Engineer: The target is a cyclic nucleotide-binding domain-containing protein from Rhodobacterales: MKSKKDINIWDPNEIVYKAGDKSVSAYLVLDGSAEIISADGVKLNSFGPNELFGEASLVLKSDRTVSVVAGPTGLSAKVISSANLRKRLQKDVFLSALVRKLETRLITANQKIDALSQKTKKSK

The starting minibinder is: SISKEEREEQKKELKSLLKELKTLAKILEKSSKEEAKEVASIQIEKIDKILEIVDKDEGGYFLEPLIELNKIITKMKKVALKKIN

A model of the two together, with the target as the first chain:
Amino acid sequence: MKSKKDINIWDPNEIVYKAGDKSVSAYLVLDGSAEIISADGVKLNSFGPNELFGEASLVLKSDRTVSVVAGPTGLSAKVISSANLRKRLQKDVFLSALVRKLETRLITANQKIDALSQKTKKSK
Amino acid sequence: SISKEEREEQKKELKSLLKELKTLAKILEKSSKEEAKEVASIQIEKIDKILEIVDKDEGGYFLEPLIELNKIITKMKKVALKKIN
């Protein structure tokens, strides 16, 4: 991972963070992709340019609940600090509450995905 | 595999989640304009399609609907976060 000012660059398939890691920032994708993987290894989503990731754990003040890996062409992203995100969320209490509800429902969905994945896997 | 009771509980939990998300998507749609409103409307339509799949219950696991739901929630979240900025 290379860093210059508030932009981070990852090589193809480089781990950005793992589930269980402490959360310090969110990221706005500038180029490439961020591949979202559940705690149990299920591919959940892929984010491209102008999409935000890593905000869930900052919004909920929790450790990372999913892993993120740079895509096959790499990833560059703008770093969004936890302080900056919190300042934005404080500007609109109603929308911030809505975002928190969406984040908790996302975690619920991911947990159900993992539970199903474990029932169908025998080699783990 | 899973028991009939286990499958009915999975369906009940999934439908409850989908109905709640539909409510949140309608709130976003109503409070949004232009492109953001359209994005919210599309998520409502996708939620309804998943509800149909769950109601038909043609067998199999609900894994694919749950993965699609991850993408739906992500789109709704993007709309909400953009409105804060």

Analyst: Every structure here, and every verdict on whether a swap helps, hurts or preserves binding, is computed rather than measured.

Engineer: What does Gln10Phe/Leu17Gln/Leu63Val do to the binder?

Analyst: Predicted affinity is lower, so the starting design remains the parent. Phe10 and Val63 both reach the target's Leu116, but position 63 leaves Ile113, and Gln17 gives up leucine's packing against Arg105. The new contacts apparently do not repay those losses.

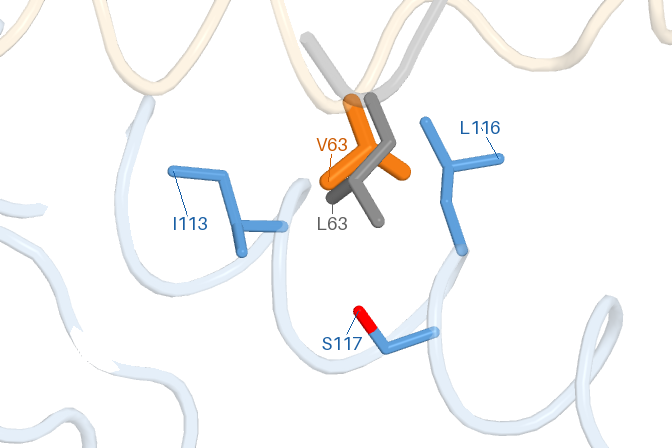
Leu63Val near target Ile113, Leu116 and Ser117, with the old side chain gray, the new one orange and target residues blue. Here and below, any dashes link polar atoms that lie close in one sampled model; some don't hold up in repeat predictions, and the text doesn't count them.

Engineer: And Glu20Asp/Gly59Glu?

Analyst: It is predicted to stabilize the complex and becomes the parent. In the binder's first helix, the shorter Asp20 keeps the salt bridge to target Arg105, though not glutamate's packing. Loop position 59 has no consistent target contact either way. Elsewhere, binder Lys78 pairs with target Glu51 and Leu17 reaches Ala109, while Tyr61 leaves Thr120. The swapped residues' own contacts do not explain the gain.

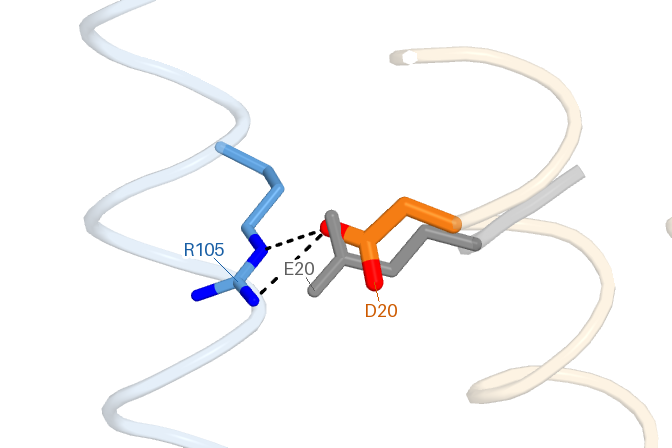
Glu20Asp beside target Arg105.

Engineer: What about Ile2Leu/Lys78Gln/Ala80Ile?

Analyst: Predicted affinity is higher, and all three swaps carry forward. In the third helix, Ile80 settles against the target's Leu95, Leu98 and Val99, which alanine hardly reaches, plausibly filling a hydrophobic gap. Gln78 trades the salt bridge with target Glu51 for packing there and on Leu52, plus a hydrogen bond to the Leu52 backbone. Leu2 makes fuller contact with target Lys119. Any of these could contribute.

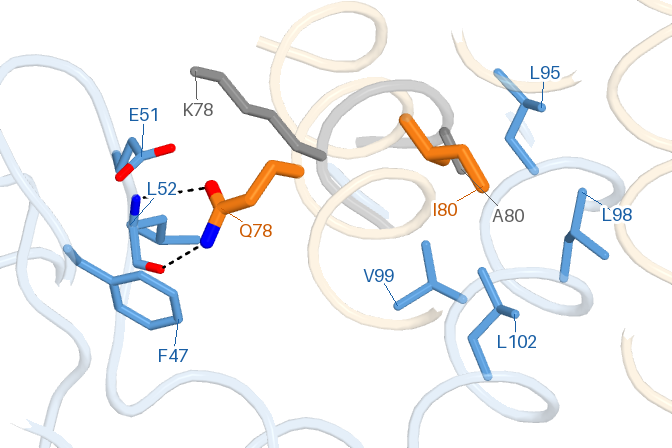
Ala80Ile and Lys78Gln with target Glu51, Leu52, Leu95, Leu98 and Val99.

Engineer: How does Glu13Thr/Leu17Val fare?

Analyst: The pair is computed to be unfavorable. Neutral Thr13 cannot keep the salt bridge to target Lys112, and Val17 loses leucine's contacts with Arg105 and Ala109. Both side chains are shorter, which probably loosens the first helix's hold.

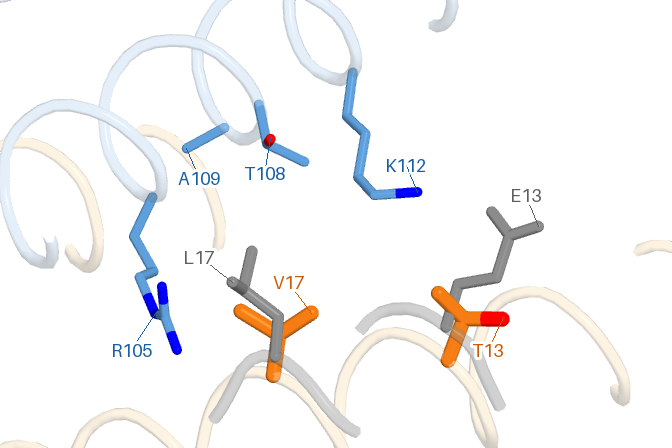
Leu17Val and Glu13Thr near target Arg105, Ala109 and Lys112.

Engineer: What happens with Glu6Val/Met76Trp/Leu81Ser?

Analyst: Predicted affinity is far lower, and no reliable pose emerges. In the parent, Glu6 pairs with target Lys119, Met76 rests on Leu102, and Leu81 covers Leu52, Glu55 and Val99. Lost charge, a bulky tryptophan or a small polar serine could each be responsible.

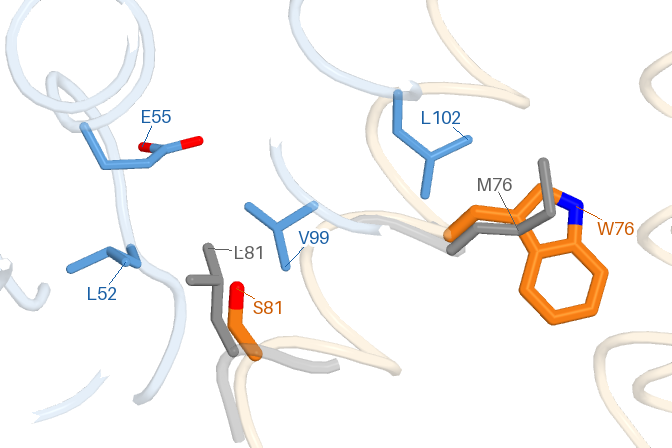
Leu81Ser and Met76Trp with target Leu52, Glu55, Val99 and Leu102.

Engineer: Suppose the swaps are Leu28Ala/Ile67Leu/Lys77Arg.

Analyst: They are predicted to destabilize the complex severely. Yet Arg77 retains lysine's salt bridges to target Glu55 and Glu103, and Leu67 keeps Ile113 while adding Leu44. The visible losses are Ala28 nearly letting go of target Leu98 and binder Leu21 leaving Arg105. Thinner hydrophobic packing may matter, though the contacts only partly explain such a drop.

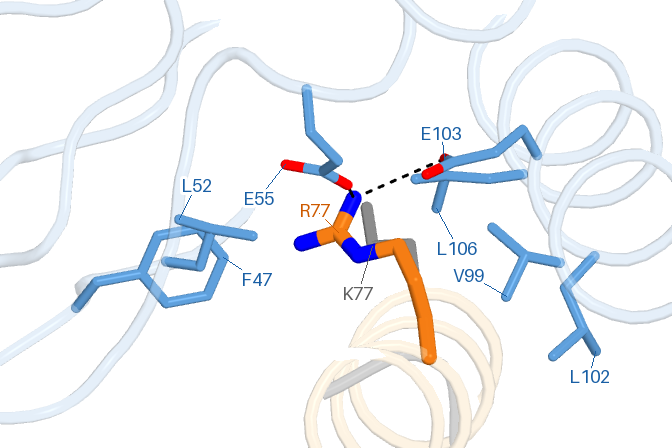
Lys77Arg with target Glu55 and Glu103.

Engineer: Where does Glu6Pro/Ser31Arg/Ile80Leu land?

Analyst: It is predicted to be tolerated, with no clear gain, so the parent stays. Pro6 loses the salt bridge to target Lys119, Arg31 loses serine's contact with Phe94, and Leu80 keeps only Val99 from isoleucine's patch. The binder also shifts, pairing its Lys33 with target Asp92 while Glu13 leaves Lys112. The new contacts may offset the losses.

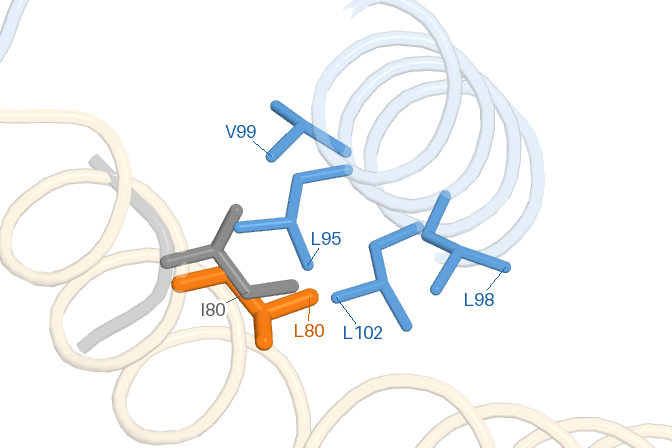
Ile80Leu near target Leu95, Leu98 and Val99.

Engineer: And Leu63Met/Ile67Arg/Ile84Leu?

Analyst: This variant is predicted to be advantageous and takes over as parent. Flexible Met63 extends from target Ile113 to Leu116 and Ser117. Arg67 still lies against Ile113 and adds a hydrogen bond to the Lys43 backbone, a good use of its long stem and polar tip. Leu84 keeps target Leu95, exchanging Arg88 and Leu89 for Asp92. Binder Thr74 also gains a hydrogen bond to target Asn45. The credit belongs to the set.

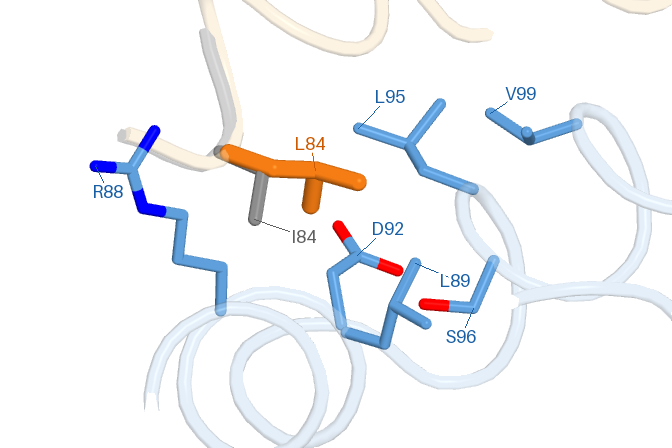
Ile84Leu among target Arg88, Leu89, Asp92 and Leu95.

Engineer: What comes of Leu28Tyr/Gln78Arg/Leu84Ser?

Analyst: Predicted affinity falls sharply. Tyr28 adds target Leu95 to its Leu98 contact, and Arg78 forms a salt bridge with Glu51 but gives up the hydrogen bond to the Leu52 backbone. Ser84 loses leucine's contacts altogether, and binder Met76 leaves target Leu102. Weaker anchoring toward the end of the third helix is one plausible cause.

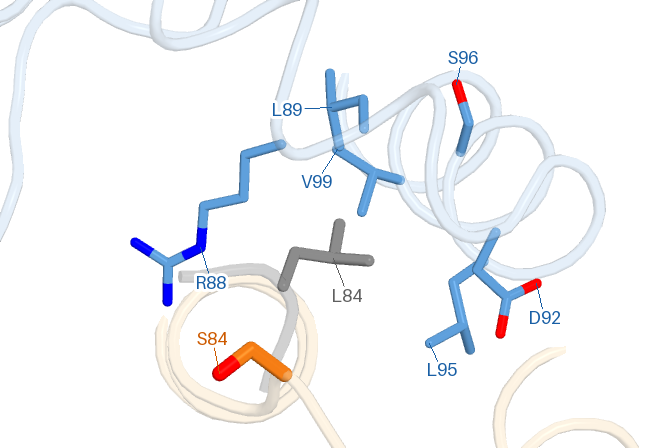
Leu84Ser near target Asp92 and Leu95.

Engineer: How about Lys77His/Gln78His/Leu84Asp?

Analyst: These are computed to be highly unfavorable, and the binder cannot be placed with confidence. Histidine, shorter and mostly neutral, is a poor substitute for Lys77 against target Glu55 and Glu103, and may not reproduce Gln78's hydrogen bond. Asp84 would put a negative charge near target Asp92. Without a pose, these remain inferences.

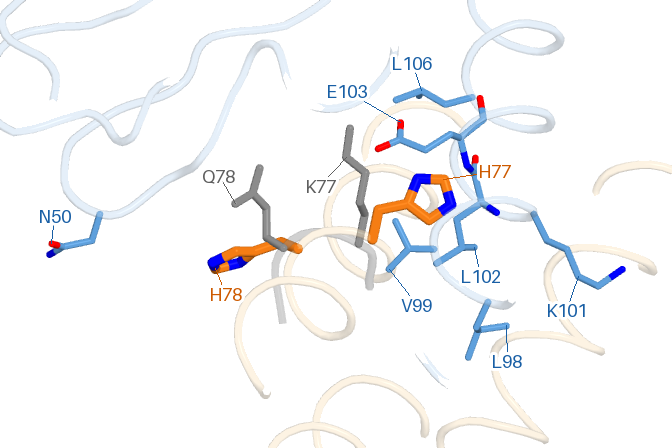
Lys77His and Gln78His, laid onto the parent's pose, with target Val99, Leu102, Glu103 and Leu106.

Engineer: What does Asp20Ala/Leu24Val/Leu81Arg give?

Analyst: Much lower predicted affinity, again without a dependable pose. Ala20 removes the charge that pairs with target Arg105. Val24 shortens a leucine that spans target Leu98, Lys101 and Arg105, and Arg81 brings charge to a spot bordered by Leu52 and Val99. Their effects cannot be separated.

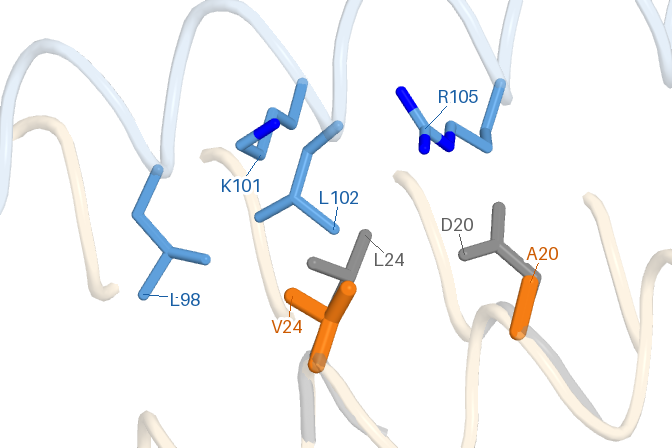
Leu24Val and Asp20Ala, laid onto the parent's pose, near target Leu98, Lys101 and Arg105.

Engineer: And Leu21Arg/Ile80Thr?

Analyst: The pair is predicted to be very damaging. Leu21 only grazes target Leu102, whereas Arg21 lies against Arg105, bringing like charges together. Thr80 touches the same target residues as isoleucine, but offers Leu95, Leu98 and Val99 a hydroxyl and less nonpolar surface. Repulsion and poorer burial probably both count.

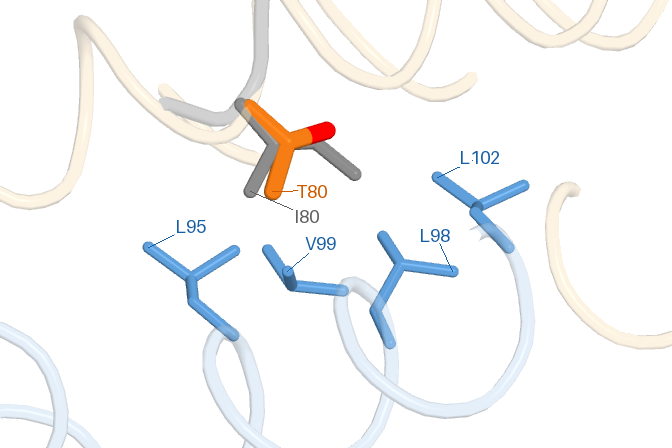
Ile80Thr against target Leu95, Leu98 and Val99.

Engineer: How does Ser31Val/Asn70Phe/Ile80Val compare?

Analyst: Its predicted affinity is lower than the parent's. Phe70 packs broadly on target Leu44, Leu106, Asn110 and Ile113, but cannot make asparagine's hydrogen bonds to Asn45 and Asn110. Val31 loses target Phe94, while Val80 keeps isoleucine's partners. Binder Glu13 and Leu17 also lose their holds on Lys112 and Arg105. Added packing does not seem to compensate.

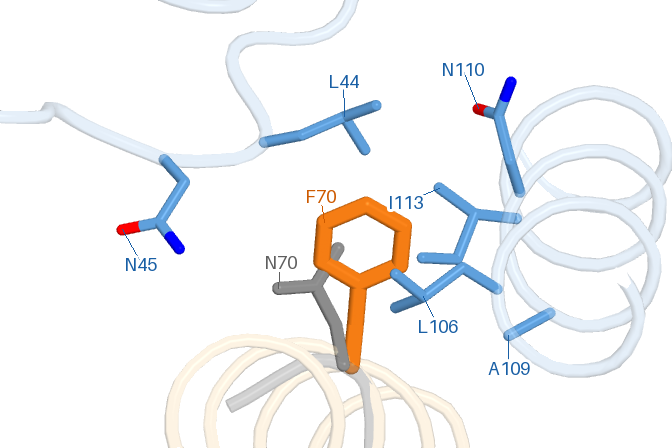
Asn70Phe among target Leu44, Asn45, Leu106, Asn110 and Ile113.

Engineer: What about Leu24Lys/Phe62Val/Ile80Glu?

Analyst: It is predicted to destabilize the complex greatly. Lys24 loses target Leu98 and puts a positive charge close to Arg105. Glu80 loses Val99 and presses a carboxylate against Leu95 and Leu98, where shedding water is likely costly. Position 62 only brushes target Leu116 with either residue, so the two charges are the likelier causes.

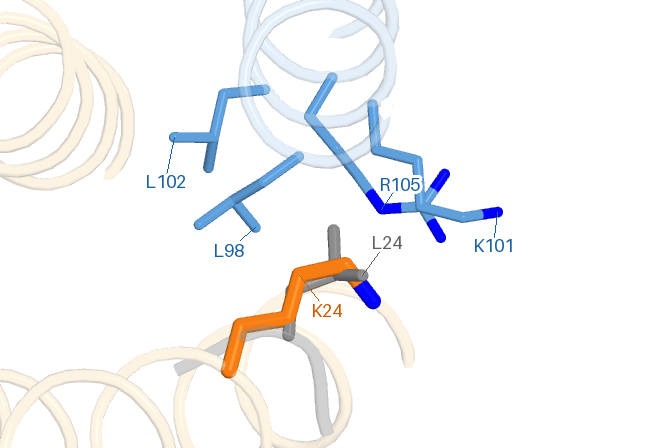
Leu24Lys near target Leu98, Lys101 and Arg105.

Engineer: And Leu66Glu/Ile73Gly?

Analyst: Predicted affinity drops steeply. Gly73 nearly abandons the surface that isoleucine covers on target Leu102, Arg105 and Leu106, and glycine also tends to weaken helices. Glu66 trades target Ile113 for Leu116 and stays against Lys112 without forming a salt bridge. Together they appear to hollow out the middle of the interface.

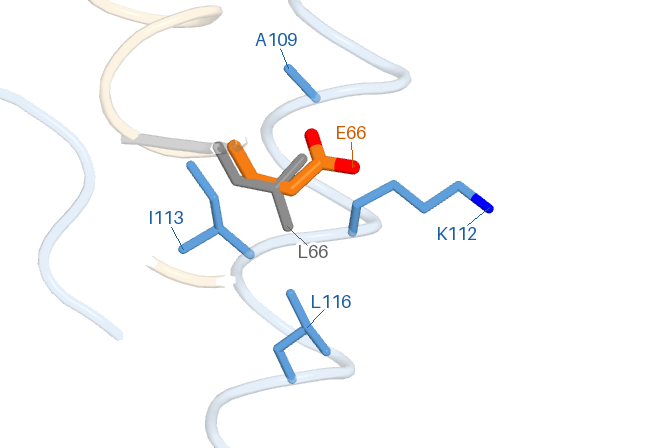
Leu66Glu near target Lys112, Ile113 and Leu116.

Engineer: What is the verdict on Gln10Glu/Asn70Tyr/Ile73Leu?

Analyst: It is computed to be unfavorable. Glu10 gains a salt bridge to target Lys112, and Leu73 keeps isoleucine's partners. Tyr70 packs against target Leu44, Asn45 and Leu106 but, like phenylalanine, loses the hydrogen bonds to Asn45 and Asn110. That recurring loss suggests the small amide suits this site, although neither aromatic swap appears alone.

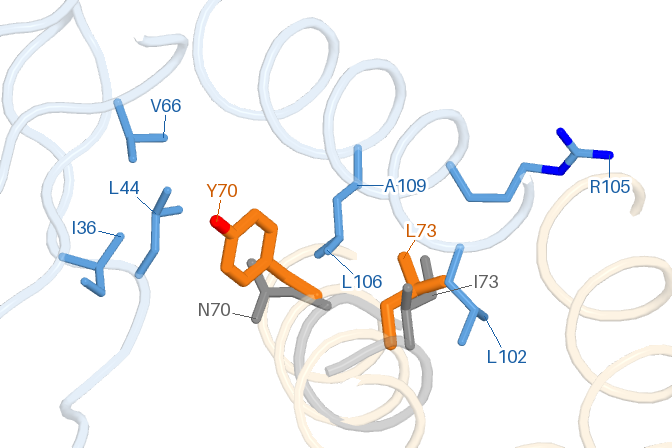
Asn70Tyr and Ile73Leu with target Leu44, Leu102, Arg105 and Leu106.

Engineer: How do Leu17Ile/Leu28Ile/Leu84Phe do?

Analyst: They are predicted to be strongly damaging, despite all staying hydrophobic. Ile17 loses target Arg105, Ile28 scarcely reaches Leu98, and binder Leu24 leaves both. Phe84 packs against target Arg88, Leu89 and Leu95, with its backbone hydrogen bonding to Arg88. Shape may be the issue, since isoleucine branches closer to the backbone than leucine.

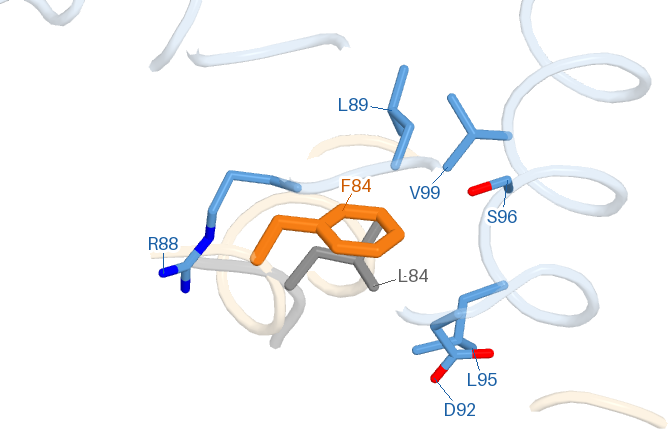
Leu84Phe among target Arg88, Leu89, Asp92 and Leu95.

Engineer: And Leu17Gln/Leu69Tyr/Ile73Arg?

Analyst: Predicted affinity is far lower, with no trustworthy pose. In the parent, Leu17 rests on target Arg105, Leu69 on Ala109, and Ile73 on Leu102, Arg105 and Leu106. Gln17 adds polarity, Tyr69 may be too bulky, and Arg73 would place a charge among leucines and beside another arginine.

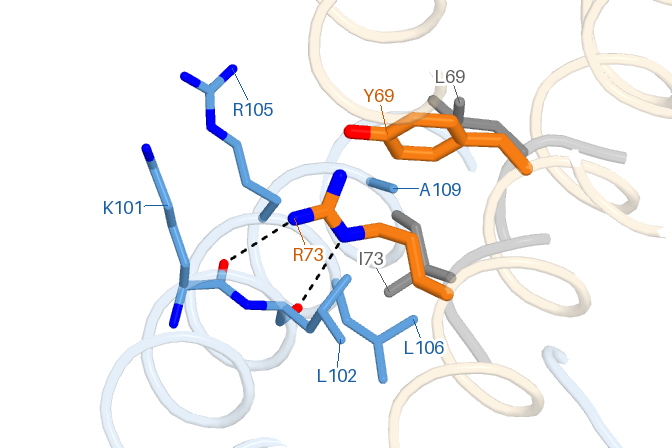
Ile73Arg and Leu69Tyr near target Leu102, Arg105, Leu106 and Ala109.

Engineer: Which design comes out best overall?

Analyst: The one carrying Ile2Leu/Glu20Asp/Gly59Glu/Leu63Met/Ile67Arg/Lys78Gln/Ala80Ile/Ile84Leu. Its predicted affinity is much higher than the starting design's, and its interface is modelled with confidence.

Its sequence is: SLSKEEREEQKKELKSLLKDLKTLAKILEKSSKEEAKEVASIQIEKIDKILEIVDKDEEGYFMEPLRELNKIITKMKQVILKKLN

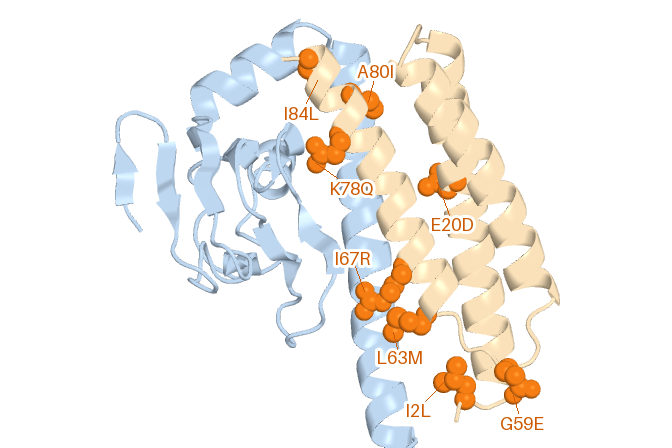
The whole final complex, with the target pale blue, the binder pale orange and side chains that differ from the start as orange spheres.

Engineer: So what does this target want from a binder?

Analyst: The predictions favor hydrophobic cover along the target helix from Phe94 to Leu116, though the swaps come in groups and single positions are less certain. That means leucines at binder positions 17, 24 and 28 in the first helix, and Met63, Leu66, Ile73, Met76, Ile80, Leu81 and Leu84 in the third.

They also favor matched polar partners: binder Glu13 and Asp20 for target Lys112 and Arg105, Lys77 for Glu55 and Glu103, and Asn70 for Asn45 and Asn110. Binder Arg67 and Gln78 supply hydrogen bonds to the target backbone at Lys43 and Leu52.

They disfavor positive charge near target Arg105, small or polar replacements for the hydrophobic anchors, aromatic rings at binder position 70, and early-branching side chains at 17 and 28. Extra contacts elsewhere often fail to make up for losing one of these.